The starting design was a nanobody that lay across an exposed sheet of its target, small ribosomal subunit protein uS10, and reached onto a neighbouring helix.

Target sequence: MATLQQQKIRIRLKAFDRRLLDTSCDKIVDTANRTNAAAVGPIPLPTKRKIYCVLRSPHVDKDSREHFETRTHRRIIDIYQPSSKTIDALMKLDLPAGVDIEVKL

Starting nanobody: EVQLLESGGGEVQPGGSLRLSCAASGFTVSDYAMSWYRQAPGKQREWVSHINYGGKTYYAESVKGRFTISRDNAKNTLYLQMSSLRAEDTAVYYCARHYVEDEEIQVVWGQGTLVTVKP

Backbone model:
């Protein structure tokens, strides 16, 4: 019994720079649309936070401590029924180094 | 409880227009990515249009220029304005809300509304 299986590509993106992340997501969605694949997203995932506690000066009391926070913004995009053209276009897409991408098939 | 209720389907002549509505309850439409899909008899459900949470809109090539997705946040309702309808647009149209659970995109479907374009 031969049936068409629904295929999808899941793309998770993360970056410290929100603007860079959103631009990269737009490129992915535009690429999918140009190749007639259905893109769902970008949908935000919970932001990952890391908090670091450092002293401003070695001779200042503990009440003068600074807290540094890094935030990793995350997005998820599902692309349904991608063609070989869609996959080729996504693989050739030039994304900035500050954006980390995880692709699952 | 999250619910999507489509309305506005019916029979129309080729070249005619219809506006589909999707009344939402249990969530705020502007907080979620939402889509329209359609399914003709004997065919797979096909994506039609998408509006992301930021309001950017996307369309399948087959409907681009003829269909417009929009939302009214005051009425908590998603719309699909269809014009220049063709026989191949005949299908049951579904409203969909997308959300993330367990780091996967999930879908809540409406019940569908039938659009028939008479030859």
């Amino acid at each position: 019994m031969a049936t068409l299986q629904q295929q999808k590509i899941r793309i998770r993106l993360k970056a410290f720079d929100r603007r860079l992340l959103d631009t990269s997501c737009d490129k992915i969605v535009d690429t999918a649309n140009r190749t007639n694949a259905a893109a769902v997203g970008p949908i935000p995932l919970p932001t990952k936070r890391k908090i670091y506690c450092v002293l401003r000066s070695p001779h200042v009391d503990k009440d003068s401590r600074e807290h540094f926070e890094t935030r990793t913004h995350r997005r998820i995009i599902d692309i349904y029924q991608p063609s070989s053209k869609t996959i080729d276009a996504l693989m050739k897409l030039d994304l900035p180094a500050g954006v980390d991408i995880e692709v699952k098939l | 409880e999250v619910q999507l209720l489509e309305s506005g389907g019916g029979e129309v002549q080729p070249g005619g227009s219809l506006r589909l509505s999707c009344a939402a309850s249990g969530f705020t439409v502007s907080d979620y990515a939402m889509s329209w899909y359609r399914q003709a008899p004997g065919k797979q459900r096909e994506w039609v249009s998408h509006i992301n949470y930021g309001g950017k809109t996307y369309y399948a090539e087959s409907v681009k220029g003829r269909f417009t997705i929009s939302r009214d946040n005051a009425k908590n309702t998603l719309y699909l304005q269809m014009s220049s309808l063709r026989a191949e647009d005949t299908a049951v149209y579904y409203c969909a809300r997308h959300y993330v659970e367990d780091e996967e995109i999930q879908v809540v479907w409406g019940q569908g509304t039938l659009v028939t374009v008479k030859p």

Residues are numbered sequentially along each chain, not by an antibody scheme. All structures and binding outcomes here were computed from models, not measured.

From CDR3, Ile105 rested on the target's Val40, Ile43, Ile76, Ile77 and Asp78, with His98 also on Val40 and Val100 on Ile43 and Leu45. Binder Glu103 and Glu104 paired with target Arg74 and Arg10, respectively. From CDR2, His50 met the target's Val40 and Gly41, Tyr53 its Pro44, Lys56 its Asp26, and Tyr58 its Val29 and Asn33. Framework Trp47 lay against target Ala38.

## Mutant 1: N52D + G54R + V107T

With N52D + G54R + V107T, the modelled interface improved greatly. Binder Gly54 had made no lasting contact, whereas Arg54 formed a salt bridge with Asp26 on the target helix. Binder Asn52 had only brushed target Gly41 and Pro42; now both Asp52 and its neighbour Tyr53 settled against that proline. Position 107, in CDR3, had no steady partner before or after.

The new charge pair was a plausible cause, but this mutant could not apportion the credit. All three substitutions were carried forward as the current lead.

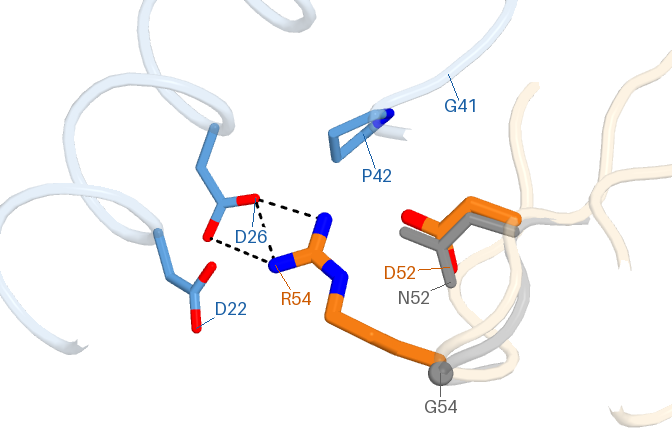
N52D and G54R beside target Asp22, Asp26, Gly41 and Pro42, with old side chains in gray, new ones in orange and target residues in blue. Each close-up shows one of several predicted models, with close polar atoms joined by dashes; the text goes by what most predictions agree on, which may be fewer bonds.

## Mutant 2: R54G

Predicted affinity fell with the reversion R54G. Glycine gave up the salt bridge to target Asp26, and new contacts from binder Tyr53 to target Arg75 and binder Tyr58 to Asp26 did not compensate. This isolated a contribution from the arginine, probably through its charge, and Arg54 stayed.

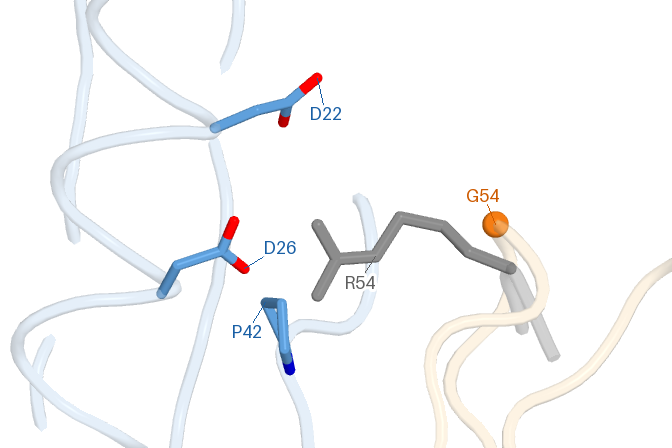
R54G with target Asp22, Asp26 and Pro42.

## Mutant 3: K56N + H98W + I105E

K56N + H98W + I105E was far less likely to bind, by the model. In the current lead, Lys56 skimmed target Asp26 and Asp30, His98 leaned on target Val40, and Ile105 covered the largely hydrophobic patch around it. The mutant could not be placed reliably, so its contacts were unknown. A glutamate on that patch, near target Asp78, would plausibly be costly, but the blame could not be divided. None of the three was kept.

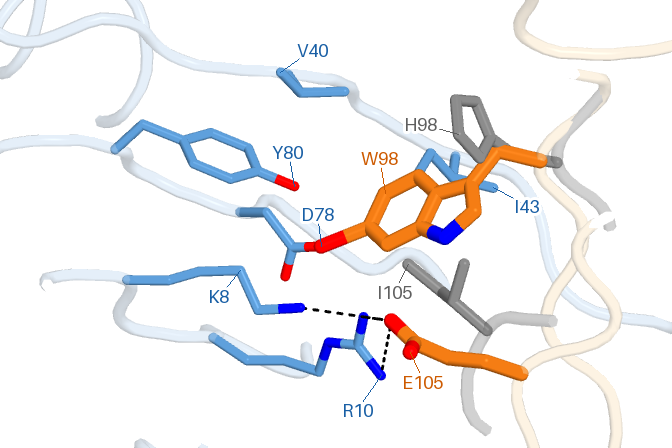
I105E and H98W, with the old binder laid onto the new pose, near target Arg10, Val40, Ile43 and Asp78.

## Mutant 4: K56H

K56H left predicted affinity about where it was. The CDR2 lysine had only grazed target Asp26 and Asp30, and histidine still grazed Asp26, so there was apparently little to lose. Binder Glu103 gained a salt bridge to target Arg12 without evident benefit. The current lead kept Lys56.

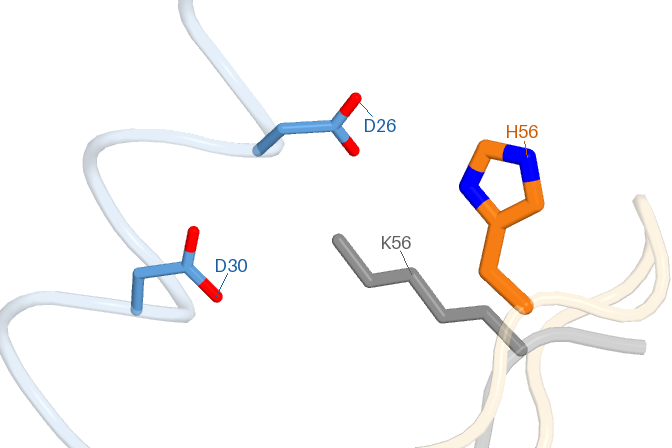
K56H next to target Asp26 and Asp30.

## Mutant 5: D52N + R54G + Q106K

The modelled interface deteriorated under D52N + R54G + Q106K. The bridge from binder position 54 to target Asp26 disappeared again, and position 52 slipped back to light contact with target Gly41 and Pro42. At 106 in CDR3, neither side chain engaged the target consistently. Losing the arginine could have accounted for the result, which left the value of Asp52 unresolved. The set was dropped.

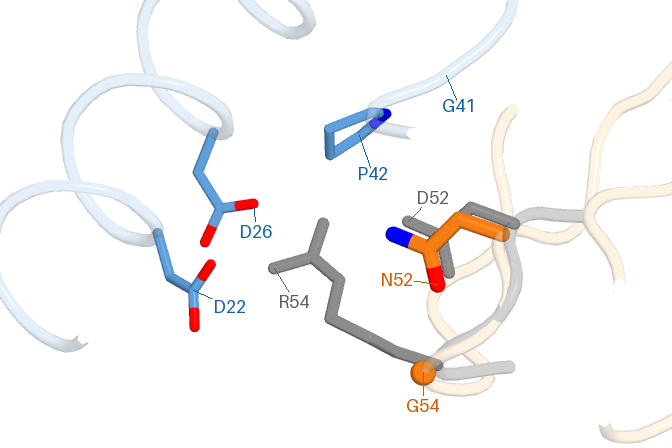
D52N and R54G near target Asp22, Asp26, Gly41 and Pro42.

## Mutant 6: V100A

V100A was predicted to stabilize the complex. The CDR3 valine had pressed against target Ile43 and Leu45, while alanine made only glancing contact with those residues and Pro44. Less packing does not readily explain a gain; perhaps the smaller, unbranched side chain let the loop sit more comfortably. Ala100 joined the current lead.

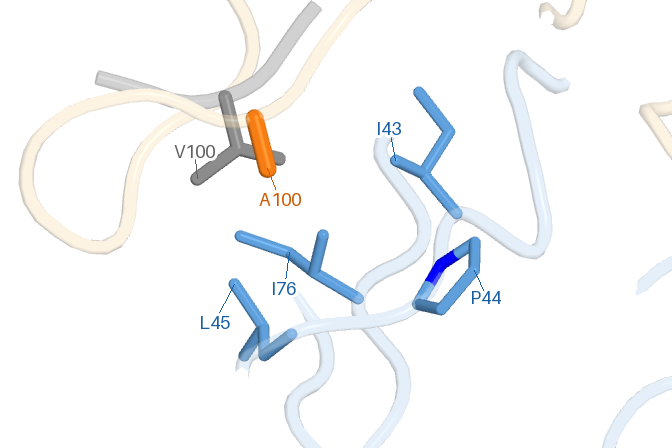
V100A among target Ile43, Pro44, Leu45 and Ile76.

## Mutant 7: E103D

After E103D, the design was about as likely to bind, by the model. Aspartate preserved both interactions of the CDR3 glutamate: a backbone hydrogen bond to target Arg12 and a salt bridge to target Arg74. Elsewhere, binder Glu61 met target Asn36, and binder Tyr53 lost a hydrogen bond to target Arg75. Either length of acid seemed to serve, and Glu103 remained.

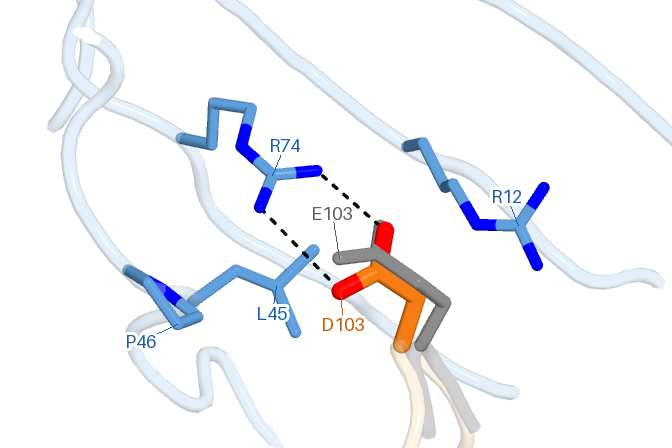
E103D with target Arg12, Leu45, Pro46 and Arg74.

## Mutant 8: D52R + Y99F + I105Y

Predicted affinity fell steeply with D52R + Y99F + I105Y. In the current lead, Asp52 sat near the like charge of target Asp26, Tyr99 brushed target Ile43, and Ile105 occupied the hydrophobic patch. No dependable arrangement emerged for the mutant, and it was discarded. This was the second large loss involving Ile105, suggesting that the patch suited a compact aliphatic side chain, although other substitutions were present both times.

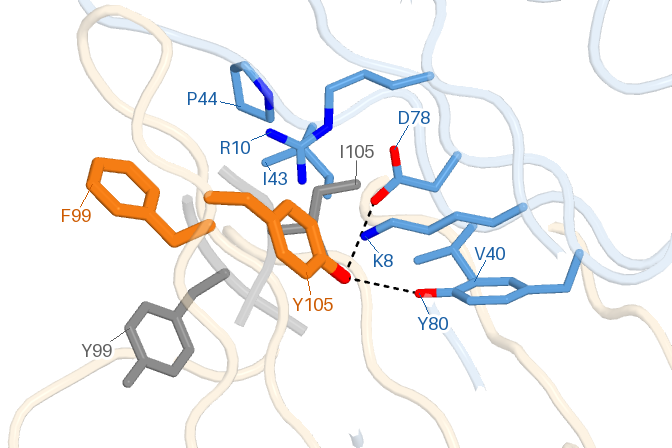
I105Y and Y99F near target Arg10, Val40, Ile43, Pro44 and Asp78.

## Mutant 9: Y99I

Y99I was predicted to destabilize the complex. Tyrosine and isoleucine both touched target Ile43 only lightly, so direct contact offered no explanation. Farther off, binder Tyr53 lost its hydrogen bond to target Arg75 and binder Lys56 lost a salt bridge it had by then formed with target Asp30, while framework Gln44 picked up target Thr3 and Leu4. The tyrosine may have helped shape CDR3, and it was retained.

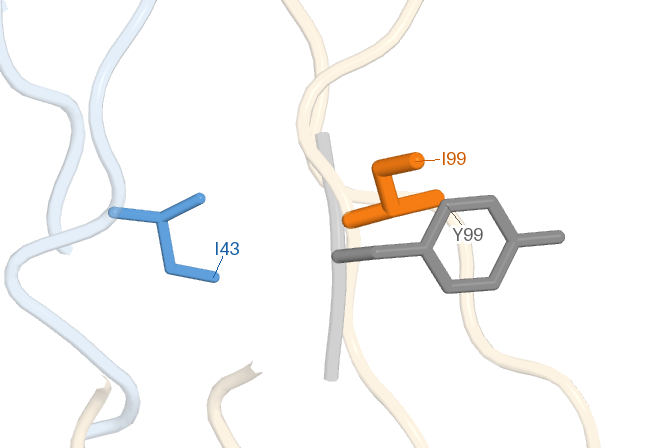
Y99I beside target Ile43.

## Mutant 10: Y59T

The modelled interface held steady with Y59T. The CDR2 tyrosine had made a backbone hydrogen bond to target Asn33, and threonine made no persistent contact. Binder Tyr58 also left Asn33, but binder Trp47 moved against it, and Lys56 shifted from target Asp30 to Asp26. These exchanges may have cancelled out. Tyr59 stayed in the current lead.

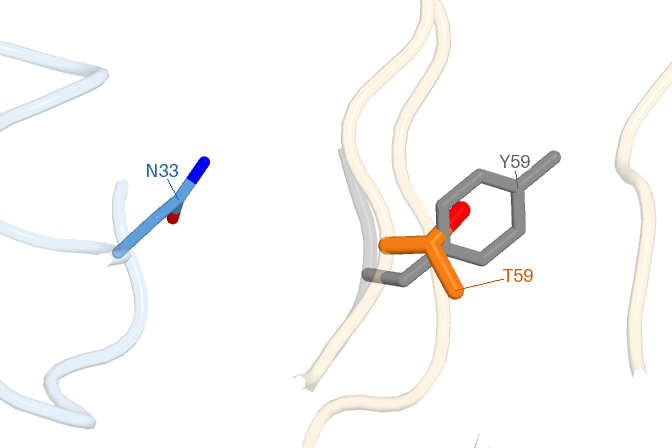
Y59T beside target Asn33.

## Mutant 11: Y99M

Y99M made the nanobody less likely to bind, by the model. Methionine skimmed target Ile43 just as tyrosine had. Among several shifts elsewhere, binder Lys56 lost target Asp30 and binder Tyr58 lost target Asn33, but both losses had been tolerated in the previous mutant. With a branched and a flexible replacement each falling short, a structural role for Tyr99 looked more plausible, and it was kept.

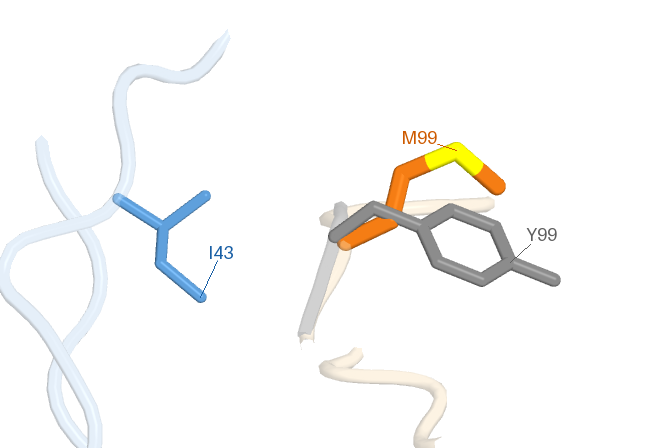
Y99M with target Ile43.

## Mutant 12: Y53F + A100V + Q106K

Predicted affinity was essentially unchanged by Y53F + A100V + Q106K. Binder Phe53 stayed on target Pro42 and Pro44 and, lacking a hydroxyl, lay against target Arg75 instead of hydrogen bonding to it. Binder Val100 regained its packing with target Ile43 and Leu45, while Lys106 found no regular partner. Since alanine had earlier outperformed valine, the other substitutions may have offset the reversion. The current lead stood.

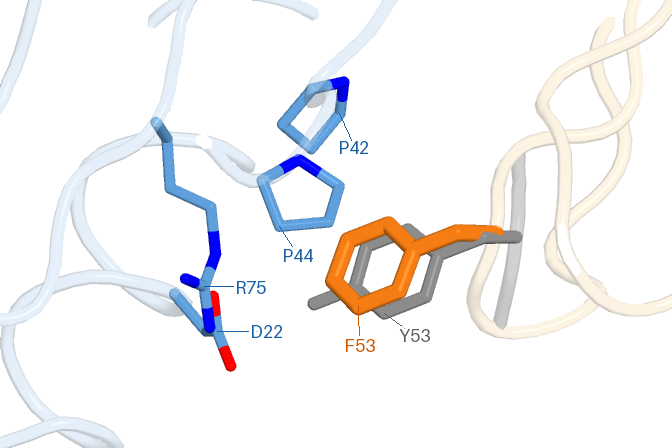
Y53F among target Asp22, Pro42, Pro44 and Arg75.

## Mutant 13: H98D

With H98D, the modelled interface deteriorated sharply. The CDR3 histidine had rested on target Val40, and with aspartate the binder's position became uncertain. A small, charged group that prefers water was probably a poor substitute for a ring against this nonpolar surface. His98 stayed.

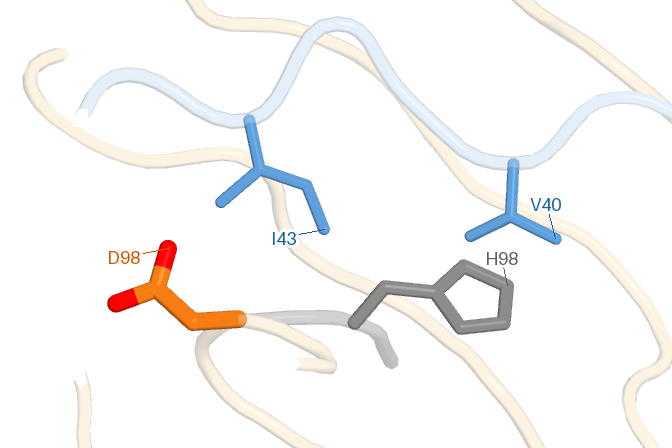
H98D near target Val40 and Ile43.

## Mutant 14: H98W

H98W was predicted to destabilize the complex severely. Histidine's contact with target Val40 again gave way to a complex that could not be modelled with confidence. Taken with the aspartate, the much larger tryptophan suggested a site sensitive to both size and chemistry. It was rejected, and because it alone could explain the third mutant's loss, the case against I105E weakened.

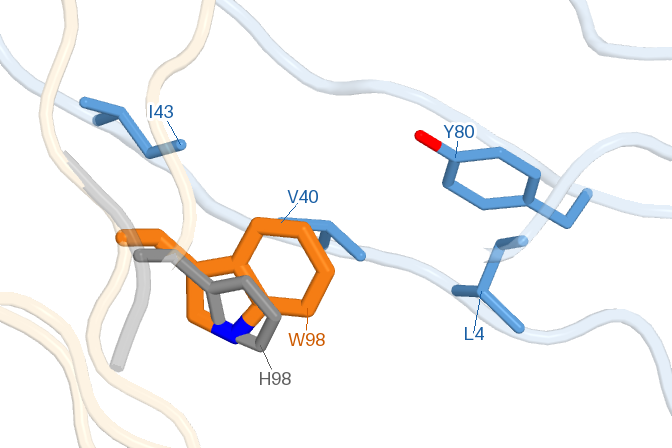
H98W with target Leu4, Val40, Ile43 and Tyr80.

## Mutant 15: H50V

H50V brought a large fall in predicted affinity. The CDR2 histidine had both packed against target Val40 and hydrogen bonded to the backbone of Gly41; the valine mutant had no trustworthy placement. Valine is shorter and its side chain cannot hydrogen bond, so hydrophobicity alone was apparently not enough. The current lead kept His50.

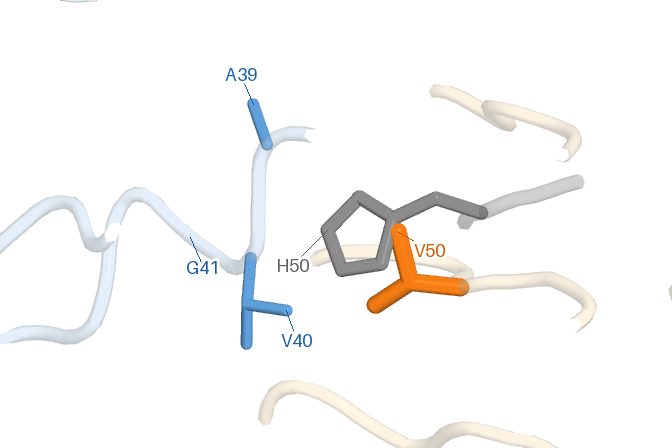
H50V beside target Ala39, Val40 and Gly41.

## Mutant 16: Y58R

Predicted affinity rose with Y58R. Arginine kept the CDR2 tyrosine's packing against Val29 and Asn33 on the target helix and added hydrogen bonds to the backbone of target Ala39 and Gly41. Its long stem and hydrogen-donating tip seemed suited to spanning these two surfaces, even though binder Lys56 lost its bridge to target Asp30. Arg58 was carried forward.

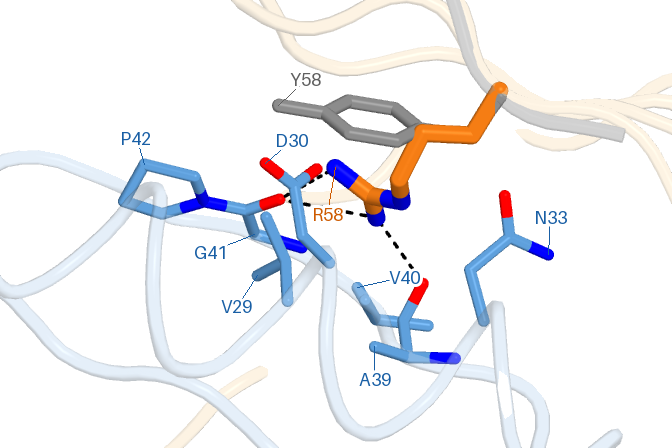
Y58R among target Val29, Asn33, Ala39, Val40 and Gly41.

## The final design

That mutant was the best overall. It carried N52D + G54R + Y58R + V100A + V107T, had a confidently predicted interface, and was far more likely to bind than the starting design, by the model.

Final nanobody: EVQLLESGGGEVQPGGSLRLSCAASGFTVSDYAMSWYRQAPGKQREWVSHIDYRGKTRYAESVKGRFTISRDNAKNTLYLQMSSLRAEDTAVYYCARHYAEDEEIQTVWGQGTLVTVKP

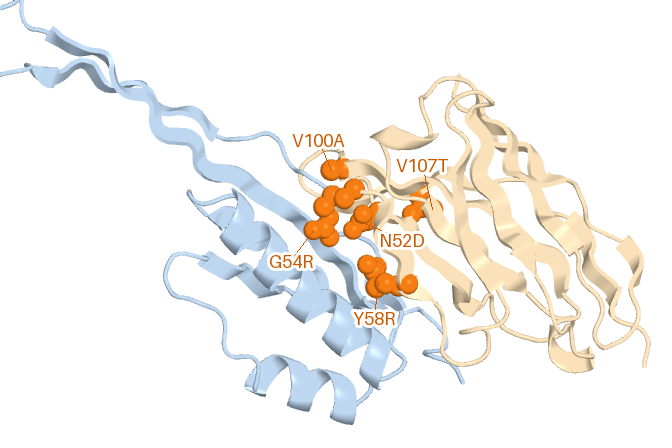
The whole final complex, with the target in pale blue, the binder in pale orange and side chains that differ from the start as orange spheres.

## What this target wanted

At the centre, the predictions favored binder histidines at 50 and 98 against target Val40. Valine at 50, and aspartate or tryptophan at 98, were the clearest things to avoid. Binder Ile105 covered the adjoining hydrophobic patch and looked worth preserving, though it was never changed alone.

Along the target helix, the predictions favored two binder arginines: one at 54 to pair with Asp26, and one at 58 to lie on Val29 and Asn33 while reaching the target backbone. Binder acids at 103 and 104 complemented target Arg74 and Arg10, with either acid accepted at 103 and position 104 untested. The substitutions tried at 56 and 59 made little difference.

Near target Ile43 and Leu45, the predictions preferred a small alanine to valine at binder position 100, and tyrosine to isoleucine or methionine at 99, even though both preferred residues touched the target only lightly.